Engineer: The target is a TFIIS central domain-containing protein from Cunninghamellaceae.

Target sequence: MSDTIRQKSTELLQHALGENERLAREIEQAIFDLNPQTDDAAYKNAIRSHVFNLKDPSNPSLKEKVLAGTIDPLWFAEMDANAMASLDRRQSNEILRRSSLLDSLDTEQAKPMKRDLDDPDGYHD

Starting antibody Fv: VH: QVQLVQSGAELKKPGSSVKVSCKASGYNLTKLIINWVKQAPGQGLEWIGRILRGSGLTHYNQDFKDKATLTVDKSTNTAYMELSSLRSEDTAVYYCARSKLGVLLDWGQGTLVTVSS VL: DIQMTQSPSTLSASVGDRVTITCKASENIEKDLSWYQQKPGKAPKLLIYGASTLHTGVPSRFSGSGSGTDFTLTISSLQPDDFATYYCGQGFMGTITFGQGTKVEVK

In silico complex, binder last:
Amino acid sequence: MSDTIRQKSTELLQHALGENERLAREIEQAIFDLNPQTDDAAYKNAIRSHVFNLKDPSNPSLKEKVLAGTIDPLWFAEMDANAMASLDRRQSNEILRRSSLLDSLDTEQAKPMKRDLDDPDGYHD
Amino acid sequence: QVQLVQSGAELKKPGSSVKVSCKASGYNLTKLIINWVKQAPGQGLEWIGRILRGSGLTHYNQDFKDKATLTVDKSTNTAYMELSSLRSEDTAVYYCARSKLGVLLDWGQGTLVTVSS
Amino acid sequence: DIQMTQSPSTLSASVGDRVTITCKASENIEKDLSWYQQKPGKAPKLLIYGASTLHTGVPSRFSGSGSGTDFTLTISSLQPDDFATYYCGQGFMGTITFGQGTKVEVK
């Protein structure tokens, strides 16, 4: 794993975390240690997954909890994509259910899920 | 499978410190996460904190952040817990345990630390 | 922190009995609950993780159930080897907490 790739990964996490450099370094170090050193793809996929879920505008709860320390950085680094999505979905569903007296106009208007797996730098519309 | 072997029993005076070791053996130790757990005589289990072998990142129970210091030596795969400013209430068996996602999978045999004047 | 409350604290039972131990979390922990067994002078041993999944080598008379806040450990037919103290534990979001323990002793 090159230092250039790791520095870029840290920058992506830092940006996703509202420029919290220390927290981004801790999370990157944990993800690096938890993924096979001989398999750059596993590390890169983990970074992309964590960055994507931190930037998901439909579920800000994950990012807020990571920034607040409610979710420990090492525990966050251990989460896979399913665990992060499940937490986000559960928190979002709880909020929506408290306001569920409002309409459910979104059942047919579900926004396309954008899963950007081709650019680790990217914001995609 | 991972095995955890802890250092031997310690008898300490109040105000001193102690450093307990936990040596890991087995396969795939690069991803090792070591936790420490206190059990006072006749009492339940209390989580102290954990440390990641690779980076040395720690997460402490807030009740222990001024009492315990966790470190790791990557070259020997040995985790350490240092307890400072020992008091009689620090008398306990201390366990190390490997975790994944908060599940404590493999446990060391325990280290009795006795604090008496 | 997420508090874990076990019930009962002590349970007297005979070999062959069905034993039920409950654990309640102060907040929703999904299925992130483990059960540990501890015999005197020995380290705890993992029995069940994920609320209901038996750890390797654990006899099938042990079972776990529940999700959210309410969890149960069941021993379908108590054996002599099962007299021990049982702890529930959780690590949801990183901080680990345990119930106070349930001692299962000879009636």

Analyst: All structures and outcomes here are computed predictions, untested by experiment.

Engineer: With the binder's heavy (HC) and light (LC) chains each numbered sequentially, is LC Met93→Phe predicted to be harmful or helpful?

Analyst: Harmful, apparently. In CDR-L3, methionine lies against target Lys65, Thr70 and Ile71 and makes a backbone-to-backbone hydrogen bond with target Asp72. With phenylalanine, the binder shifts and loses that bond and the Thr70 contact. A rigid ring may fit this loop less well than a flexible chain. The start remains the working design.

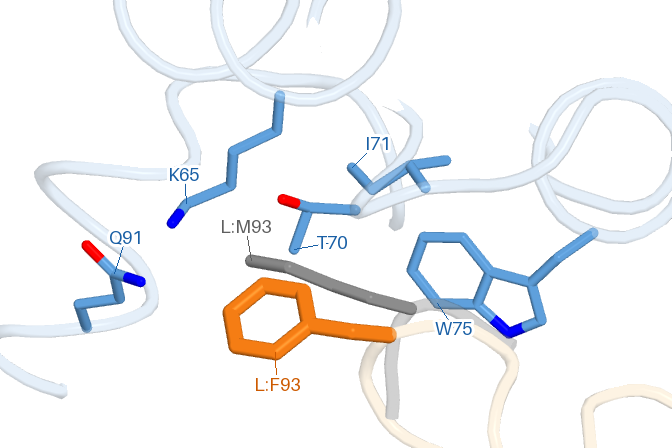
LC Met93→Phe near target Lys65, Thr70 and Ile71, with the old side chain gray, the new one orange and target residues blue. Only one of the repeated predictions is pictured each time, with dashes for its possible hydrogen bonds; some don't hold up in repeat predictions, and the text doesn't count them.

Engineer: Does HC Ser55→Thr make this a weaker binder in the predictions?

Analyst: Yes, much weaker. This CDR-H2 serine hydrogen-bonds to target Asp33 through both backbone and side chain, whereas the variant cannot be placed reliably on the target. Threonine keeps a hydroxyl, so its extra methyl group may be the obstacle.

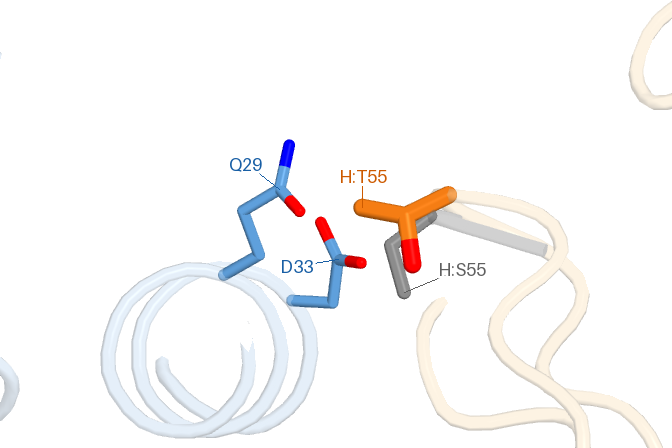
HC Ser55→Thr beside target Gln29 and Asp33, overlaid on the earlier pose.

Engineer: Does HC Ile33→Leu with HC Gly54→Gln retain, exceed or fall short of the working design's predicted binding?

Analyst: It falls far short. The CDR-H1 isoleucine rests on target Leu74 and Glu78, and the CDR-H2 glycine grazes target Asp33. No dependable bound structure emerges for the variant. Altered branching or added bulk could be responsible, but this step cannot separate them.

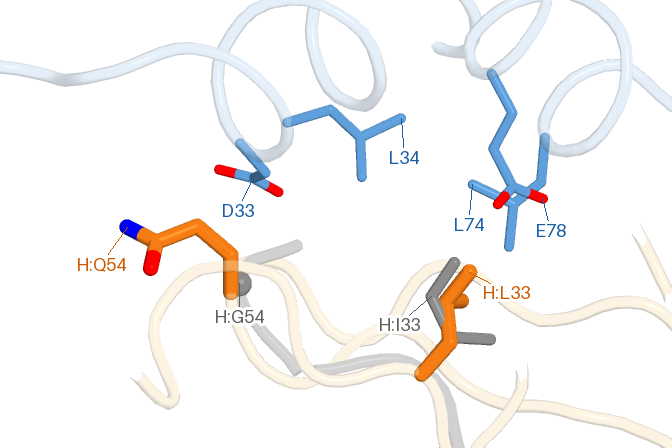
HC Ile33→Leu and HC Gly54→Gln on the earlier pose, with target Asp33, Leu34, Leu74 and Glu78.

Engineer: Does predicted binding rise after HC Val103→Thr with LC Phe92→Tyr?

Analyst: Yes, it rises, and both enter the working design. Neither residue at HC 103, in CDR-H3, makes a lasting target contact at this step. In CDR-L3, phenylalanine only brushes target Trp75 and Arg90, while tyrosine settles against Trp75. Better aromatic packing is a plausible cause, though neither substitution is isolated.

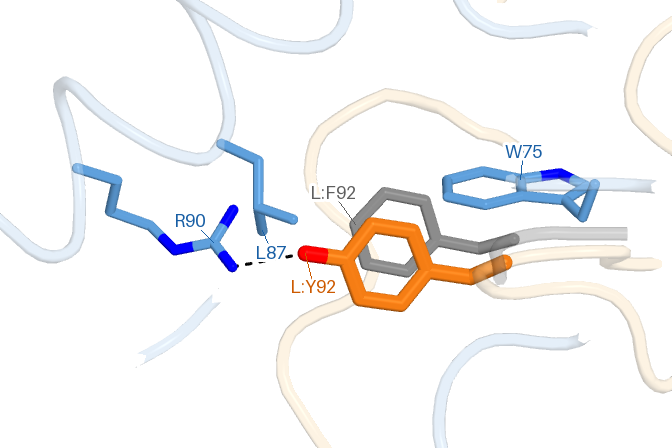
LC Phe92→Tyr with target Trp75, Leu87 and Arg90.

Engineer: Is HC Gly54→Ser likely to reinforce the interaction?

Analyst: No, it is predicted to undermine it severely. Glycine's faint contact with target Asp33 gives way to an uncertain placement of the whole binder. Both variants with a side chain here fare badly, suggesting that the loop needs glycine's small size or backbone freedom.

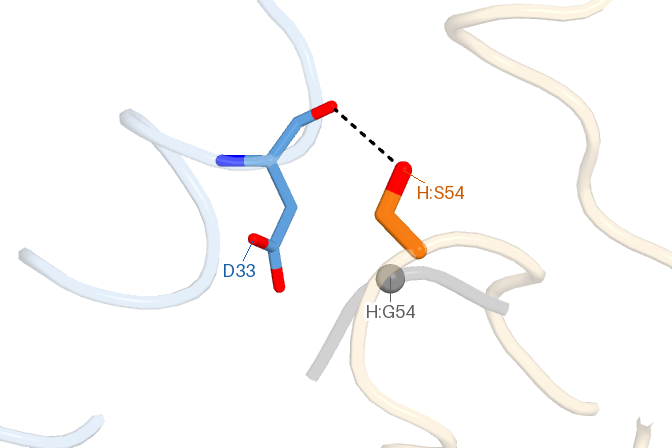
HC Gly54→Ser next to target Asp33.

Engineer: Is HC His59→Tyr expected to hurt or help?

Analyst: To hurt, apparently. This CDR-H2 histidine both touches and hydrogen-bonds to target Asp72. Tyrosine keeps the contact but loses the bond, perhaps because its hydroxyl reaches too far. The binder moves, bringing HC Ser55 against target Gln29 and HC Leu57 against target Ala30, which seemingly does not compensate.

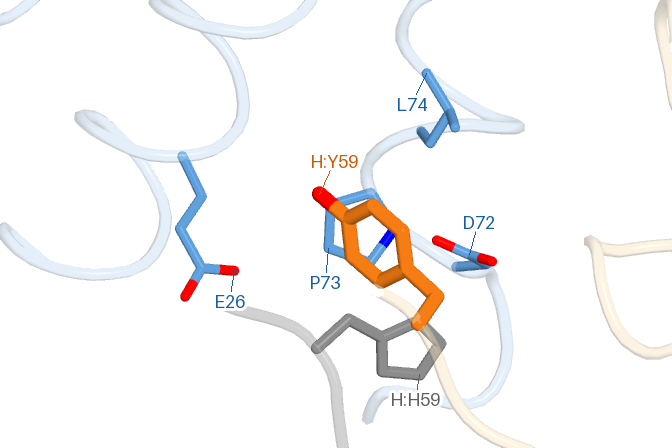
HC His59→Tyr with target Glu26, Asp72, Pro73 and Leu74.

Engineer: I wonder whether HC Leu52→Arg with LC Gly94→Arg makes a weaker binder.

Analyst: Yes, a far weaker one is predicted. The CDR-H2 leucine nestles among target Ala30, Asp33 and Leu74, and the CDR-L3 glycine skims target Asp72 and Trp75. With the arginines, there is no convincing binding arrangement. Despite the acidic residues nearby, either long, charged side chain could be hard to accommodate.

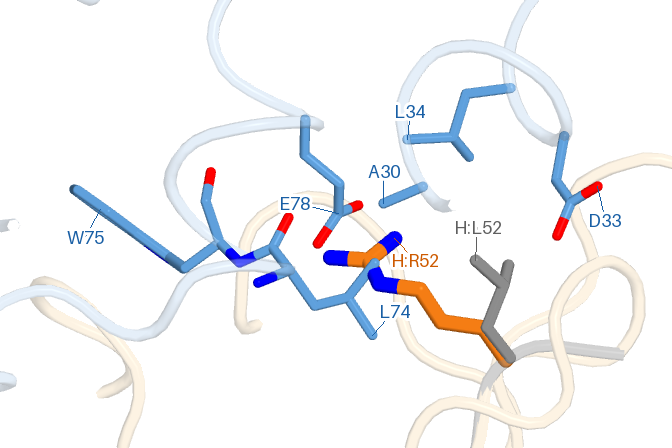
HC Leu52→Arg on the earlier pose, near target Ala30, Asp33 and Leu74.

Engineer: Does HC Ser55→Tyr match, exceed or fall short of the working design's modelled binding?

Analyst: It falls short by a wide margin. Tyrosine keeps the backbone hydrogen bond to target Asp33 and reaches target Gln29, but serine's side-chain bond disappears. As the binder repositions, HC Leu52 meets target Leu34 and LC Tyr92 leaves target Trp75. The ring probably cannot put its hydroxyl where serine does.

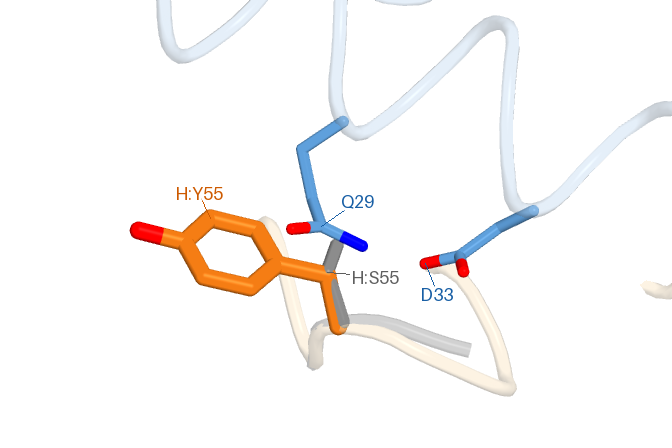
HC Ser55→Tyr with target Gln29 and Asp33, the old binder overlaid on the new pose.

Engineer: Determine whether computed binding rises after HC Leu101→Ser.

Analyst: It rises, so serine is carried forward. This CDR-H3 position stops packing against target Glu78 but keeps its backbone hydrogen bond to it. HC Lys31 gains a hydrogen bond to the backbone of target Leu34 and a contact with target Pro36, while HC Ser55 meets target Gln29. In exchange, HC Ile33 loses target Glu78, and LC Gly91 loses a backbone hydrogen bond to target Trp75. The smaller residue may let the heavy chain seat better.

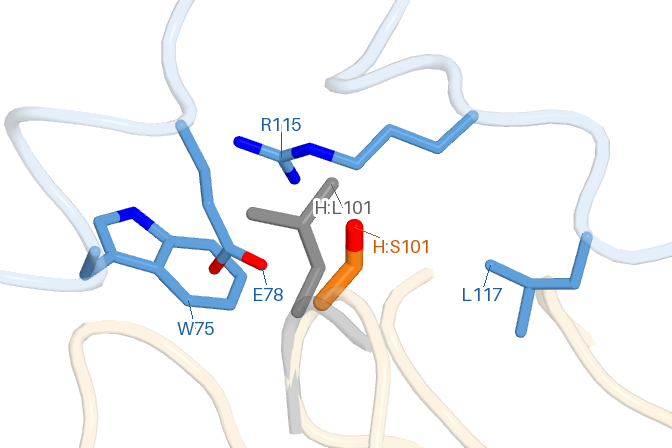
HC Leu101→Ser near target Trp75 and Glu78, the old binder overlaid on the new pose.

Engineer: Is the interaction likely to be reinforced by LC Met93→Leu?

Analyst: No, the prediction is a large loss. Leucine preserves the contacts with target Thr70, Ile71 and Trp75 and the backbone bond to Asp72. It loses target Lys65, and LC Glu30 stops packing against target Arg90. Methionine's unbranched reach may matter, but these modest differences hardly explain so large a drop.

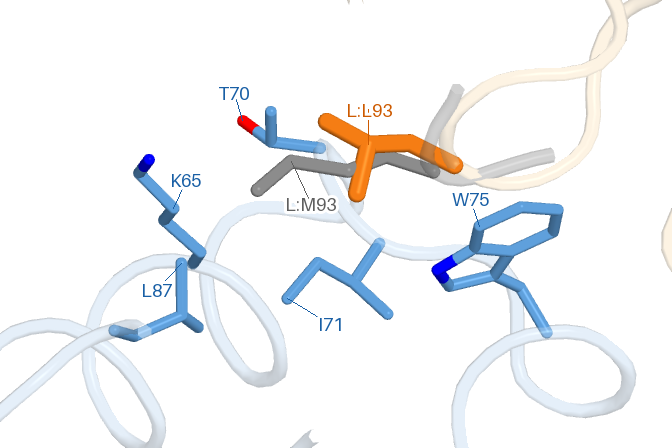
LC Met93→Leu with target Lys65, Thr70, Ile71 and Trp75.

Engineer: Is HC Leu57→Val harmful or helpful to predicted binding?

Analyst: Very harmful, apparently. This CDR-H2 leucine leans on target Glu26, and with valine the binder's position becomes doubtful. Valine is shorter and branches closer to the backbone, so it may miss the target helix or strain its own loop.

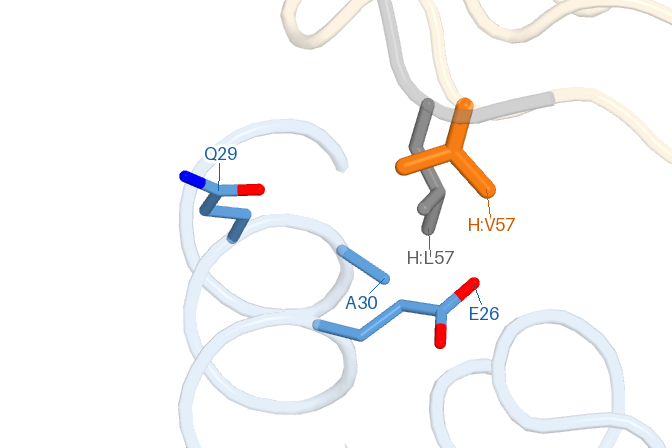
HC Leu57→Val with target Glu26, Gln29 and Ala30.

Engineer: Would HC Lys100→Arg with LC Met93→Glu be expected to weaken binding?

Analyst: Yes, greatly. The CDR-H3 lysine contacts target Leu117 and Tyr123, while methionine lies along target Lys65, Thr70, Ile71 and Trp75. The variant yields no trustworthy complex. A carboxylate may be costly where methionine packs, although the arginine could also contribute.

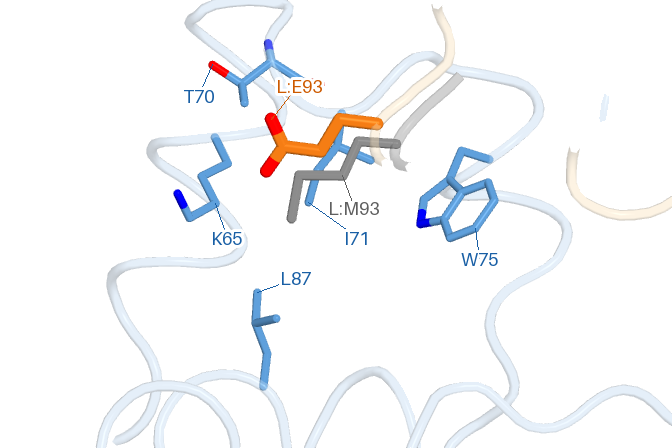
LC Met93→Glu on the earlier pose, with target Lys65, Thr70, Ile71 and Trp75.

Engineer: Determine whether HC Ser55→Trp with LC Gly94→Tyr retains, exceeds or falls short of the working design's binding.

Analyst: It is predicted to fall far short. Serine touches target Gln29 and bonds to Asp33, and glycine lightly meets target Asp72 and Trp75. With two large rings in their place, the binder finds no reliable position. Crowding at either site is a reasonable guess.

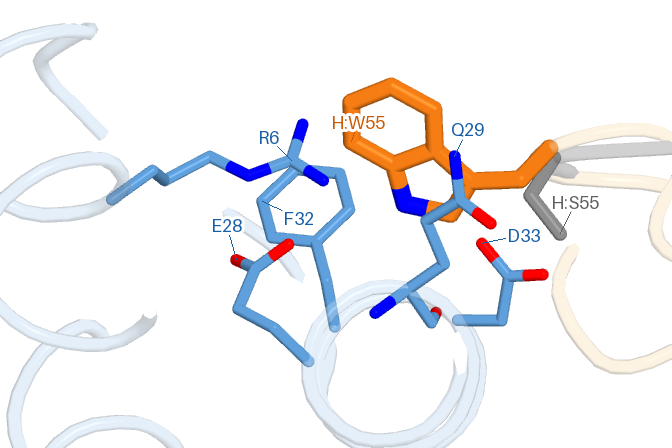
HC Ser55→Trp on the earlier pose, near target Gln29, Phe32 and Asp33.

Engineer: With HC Ser101 now present, does predicted binding rise after HC Ser55→Tyr?

Analyst: No, it again falls sharply. Where serine holds target Gln29 and Asp33, tyrosine this time gives a placement too uncertain to read contacts from. Every larger residue tried here fares badly, consistent with a closely fitted polar site.

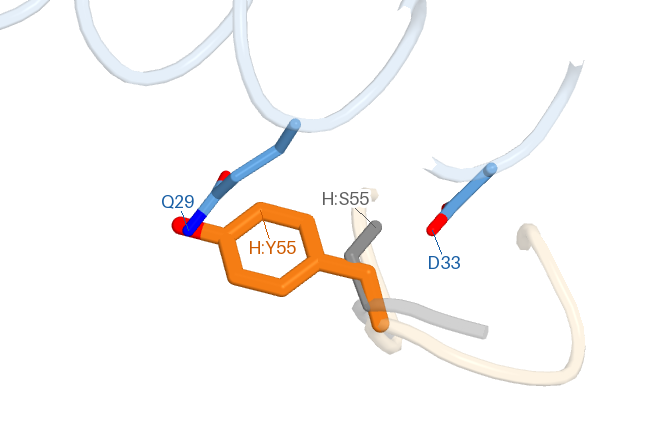
HC Ser55→Tyr on the earlier pose, beside target Gln29 and Asp33.

Engineer: Is LC Asp32→Phe likely to reinforce the interaction?

Analyst: Yes, reinforcement is predicted, and it joins the working design. Both residues at this CDR-L1 position contact target Trp75, but a phenyl ring probably suits the indole better than a charged carboxylate does. The gain comes even as the binder shifts and HC Lys100, HC Thr103 and LC Tyr49 all lose contact with target Leu117.

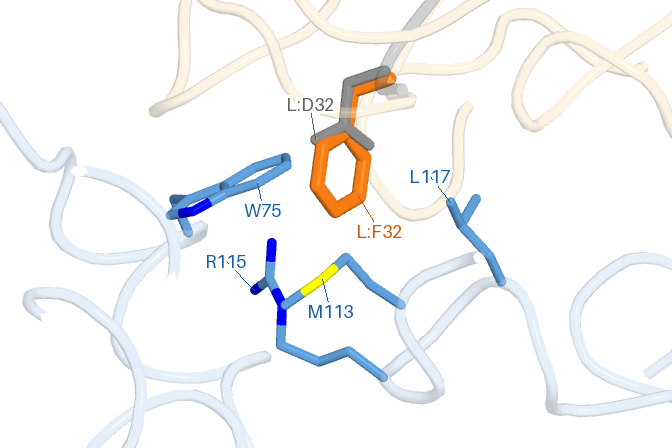
LC Asp32→Phe with target Trp75, Met113, Arg115 and Leu117.

Engineer: Is HC Leu52→Ser with HC Leu105→Lys harmful or helpful in the predictions?

Analyst: Very harmful, it appears. Serine keeps target Leu74 but loses Ala30 and Asp33, while HC 105, in CDR-H3, has no persistent target contact either way. The binder moves, breaking the HC Ser55 side-chain bond to target Asp33, the HC Ser101 backbone bond to target Glu78 and the LC Tyr92 contact with target Trp75. Lost bulk at HC 52 could explain this, but an indirect effect of lysine remains possible.

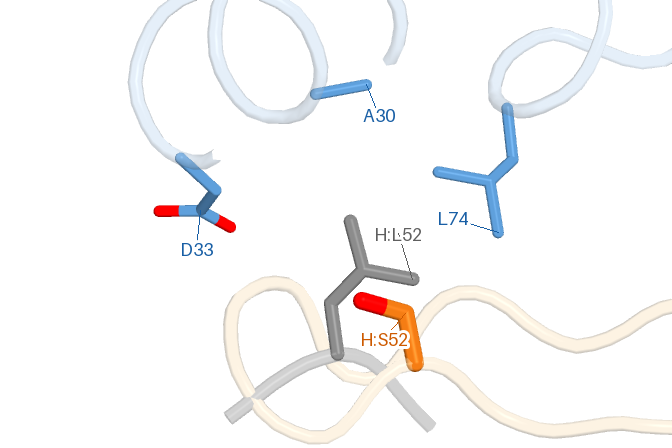
HC Leu52→Ser with target Ala30, Asp33 and Leu74.

Engineer: Do LC Phe32→Met and LC Tyr92→Phe together make a weaker binder?

Analyst: Yes, much weaker as modelled. Both positions still touch target Trp75, but the binder shifts, and removing the tyrosine hydroxyl eliminates a hydrogen bond that the working design now makes to target Gln91. That loss, the missing ring at LC 32, or both may be responsible.

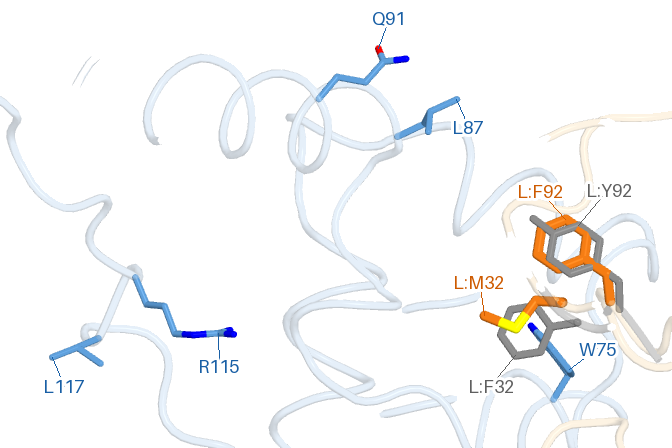
LC Phe32→Met and LC Tyr92→Phe with target Trp75, Leu87 and Gln91.

Engineer: Which design is best overall?

Analyst: The one carrying HC Leu101→Ser, HC Val103→Thr, LC Asp32→Phe and LC Phe92→Tyr. It is predicted to bind far better than the start, with a confidently modelled interface.

Final design: VH: QVQLVQSGAELKKPGSSVKVSCKASGYNLTKLIINWVKQAPGQGLEWIGRILRGSGLTHYNQDFKDKATLTVDKSTNTAYMELSSLRSEDTAVYYCARSKSGTLLDWGQGTLVTVSS VL: DIQMTQSPSTLSASVGDRVTITCKASENIEKFLSWYQQKPGKAPKLLIYGASTLHTGVPSRFSGSGSGTDFTLTISSLQPDDFATYYCGQGYMGTITFGQGTKVEVK

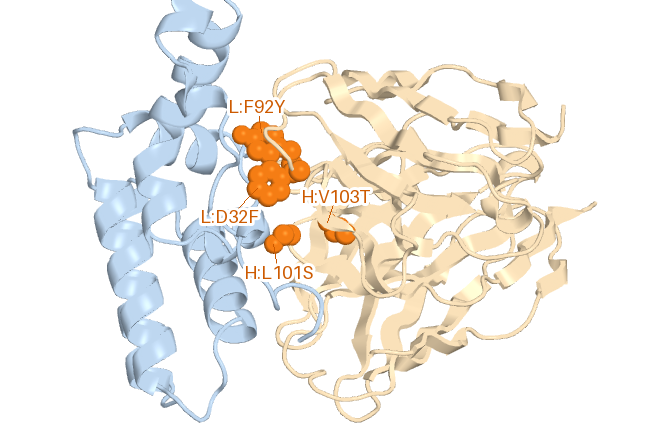
The whole final complex, with the target pale blue, the binder pale orange and side chains that differ from the start as orange spheres.

Engineer: What does this target want from a binder?

Analyst: The predictions favor a closely fitted CDR-H2 along the target helix bearing Glu26, Ala30 and Asp33. That means leucines at HC 52 and 57 for packing, glycine at HC 54, and a small hydrogen-bonding serine at HC 55. Nearby, HC Lys31 covers target Leu34 and Pro36, and HC Ile33 meets target Leu74.

Target Asp72 takes a salt bridge from HC Arg50, a hydrogen bond from HC His59 and a backbone bond from LC Met93, whose flexible side chain rests on target Ile71. Target Trp75 is best served by aromatic partners, LC Phe32 and LC Tyr92, the latter also bonding to target Gln91. LC Glu30 pairs with target Arg90, and a small serine at HC 101 suffices for the backbone bond to target Glu78.

The predictions disfavor enlarging HC Gly54 or HC Ser55, shortening HC Leu57, giving up the HC His59 hydrogen bond, and putting a ring or branched chain at LC 93. Evidence against new charges at HC 52, LC 93 or LC 94 comes only from paired substitutions. Even conservative changes, such as serine to threonine or methionine to leucine, can carry a large predicted cost at this interface.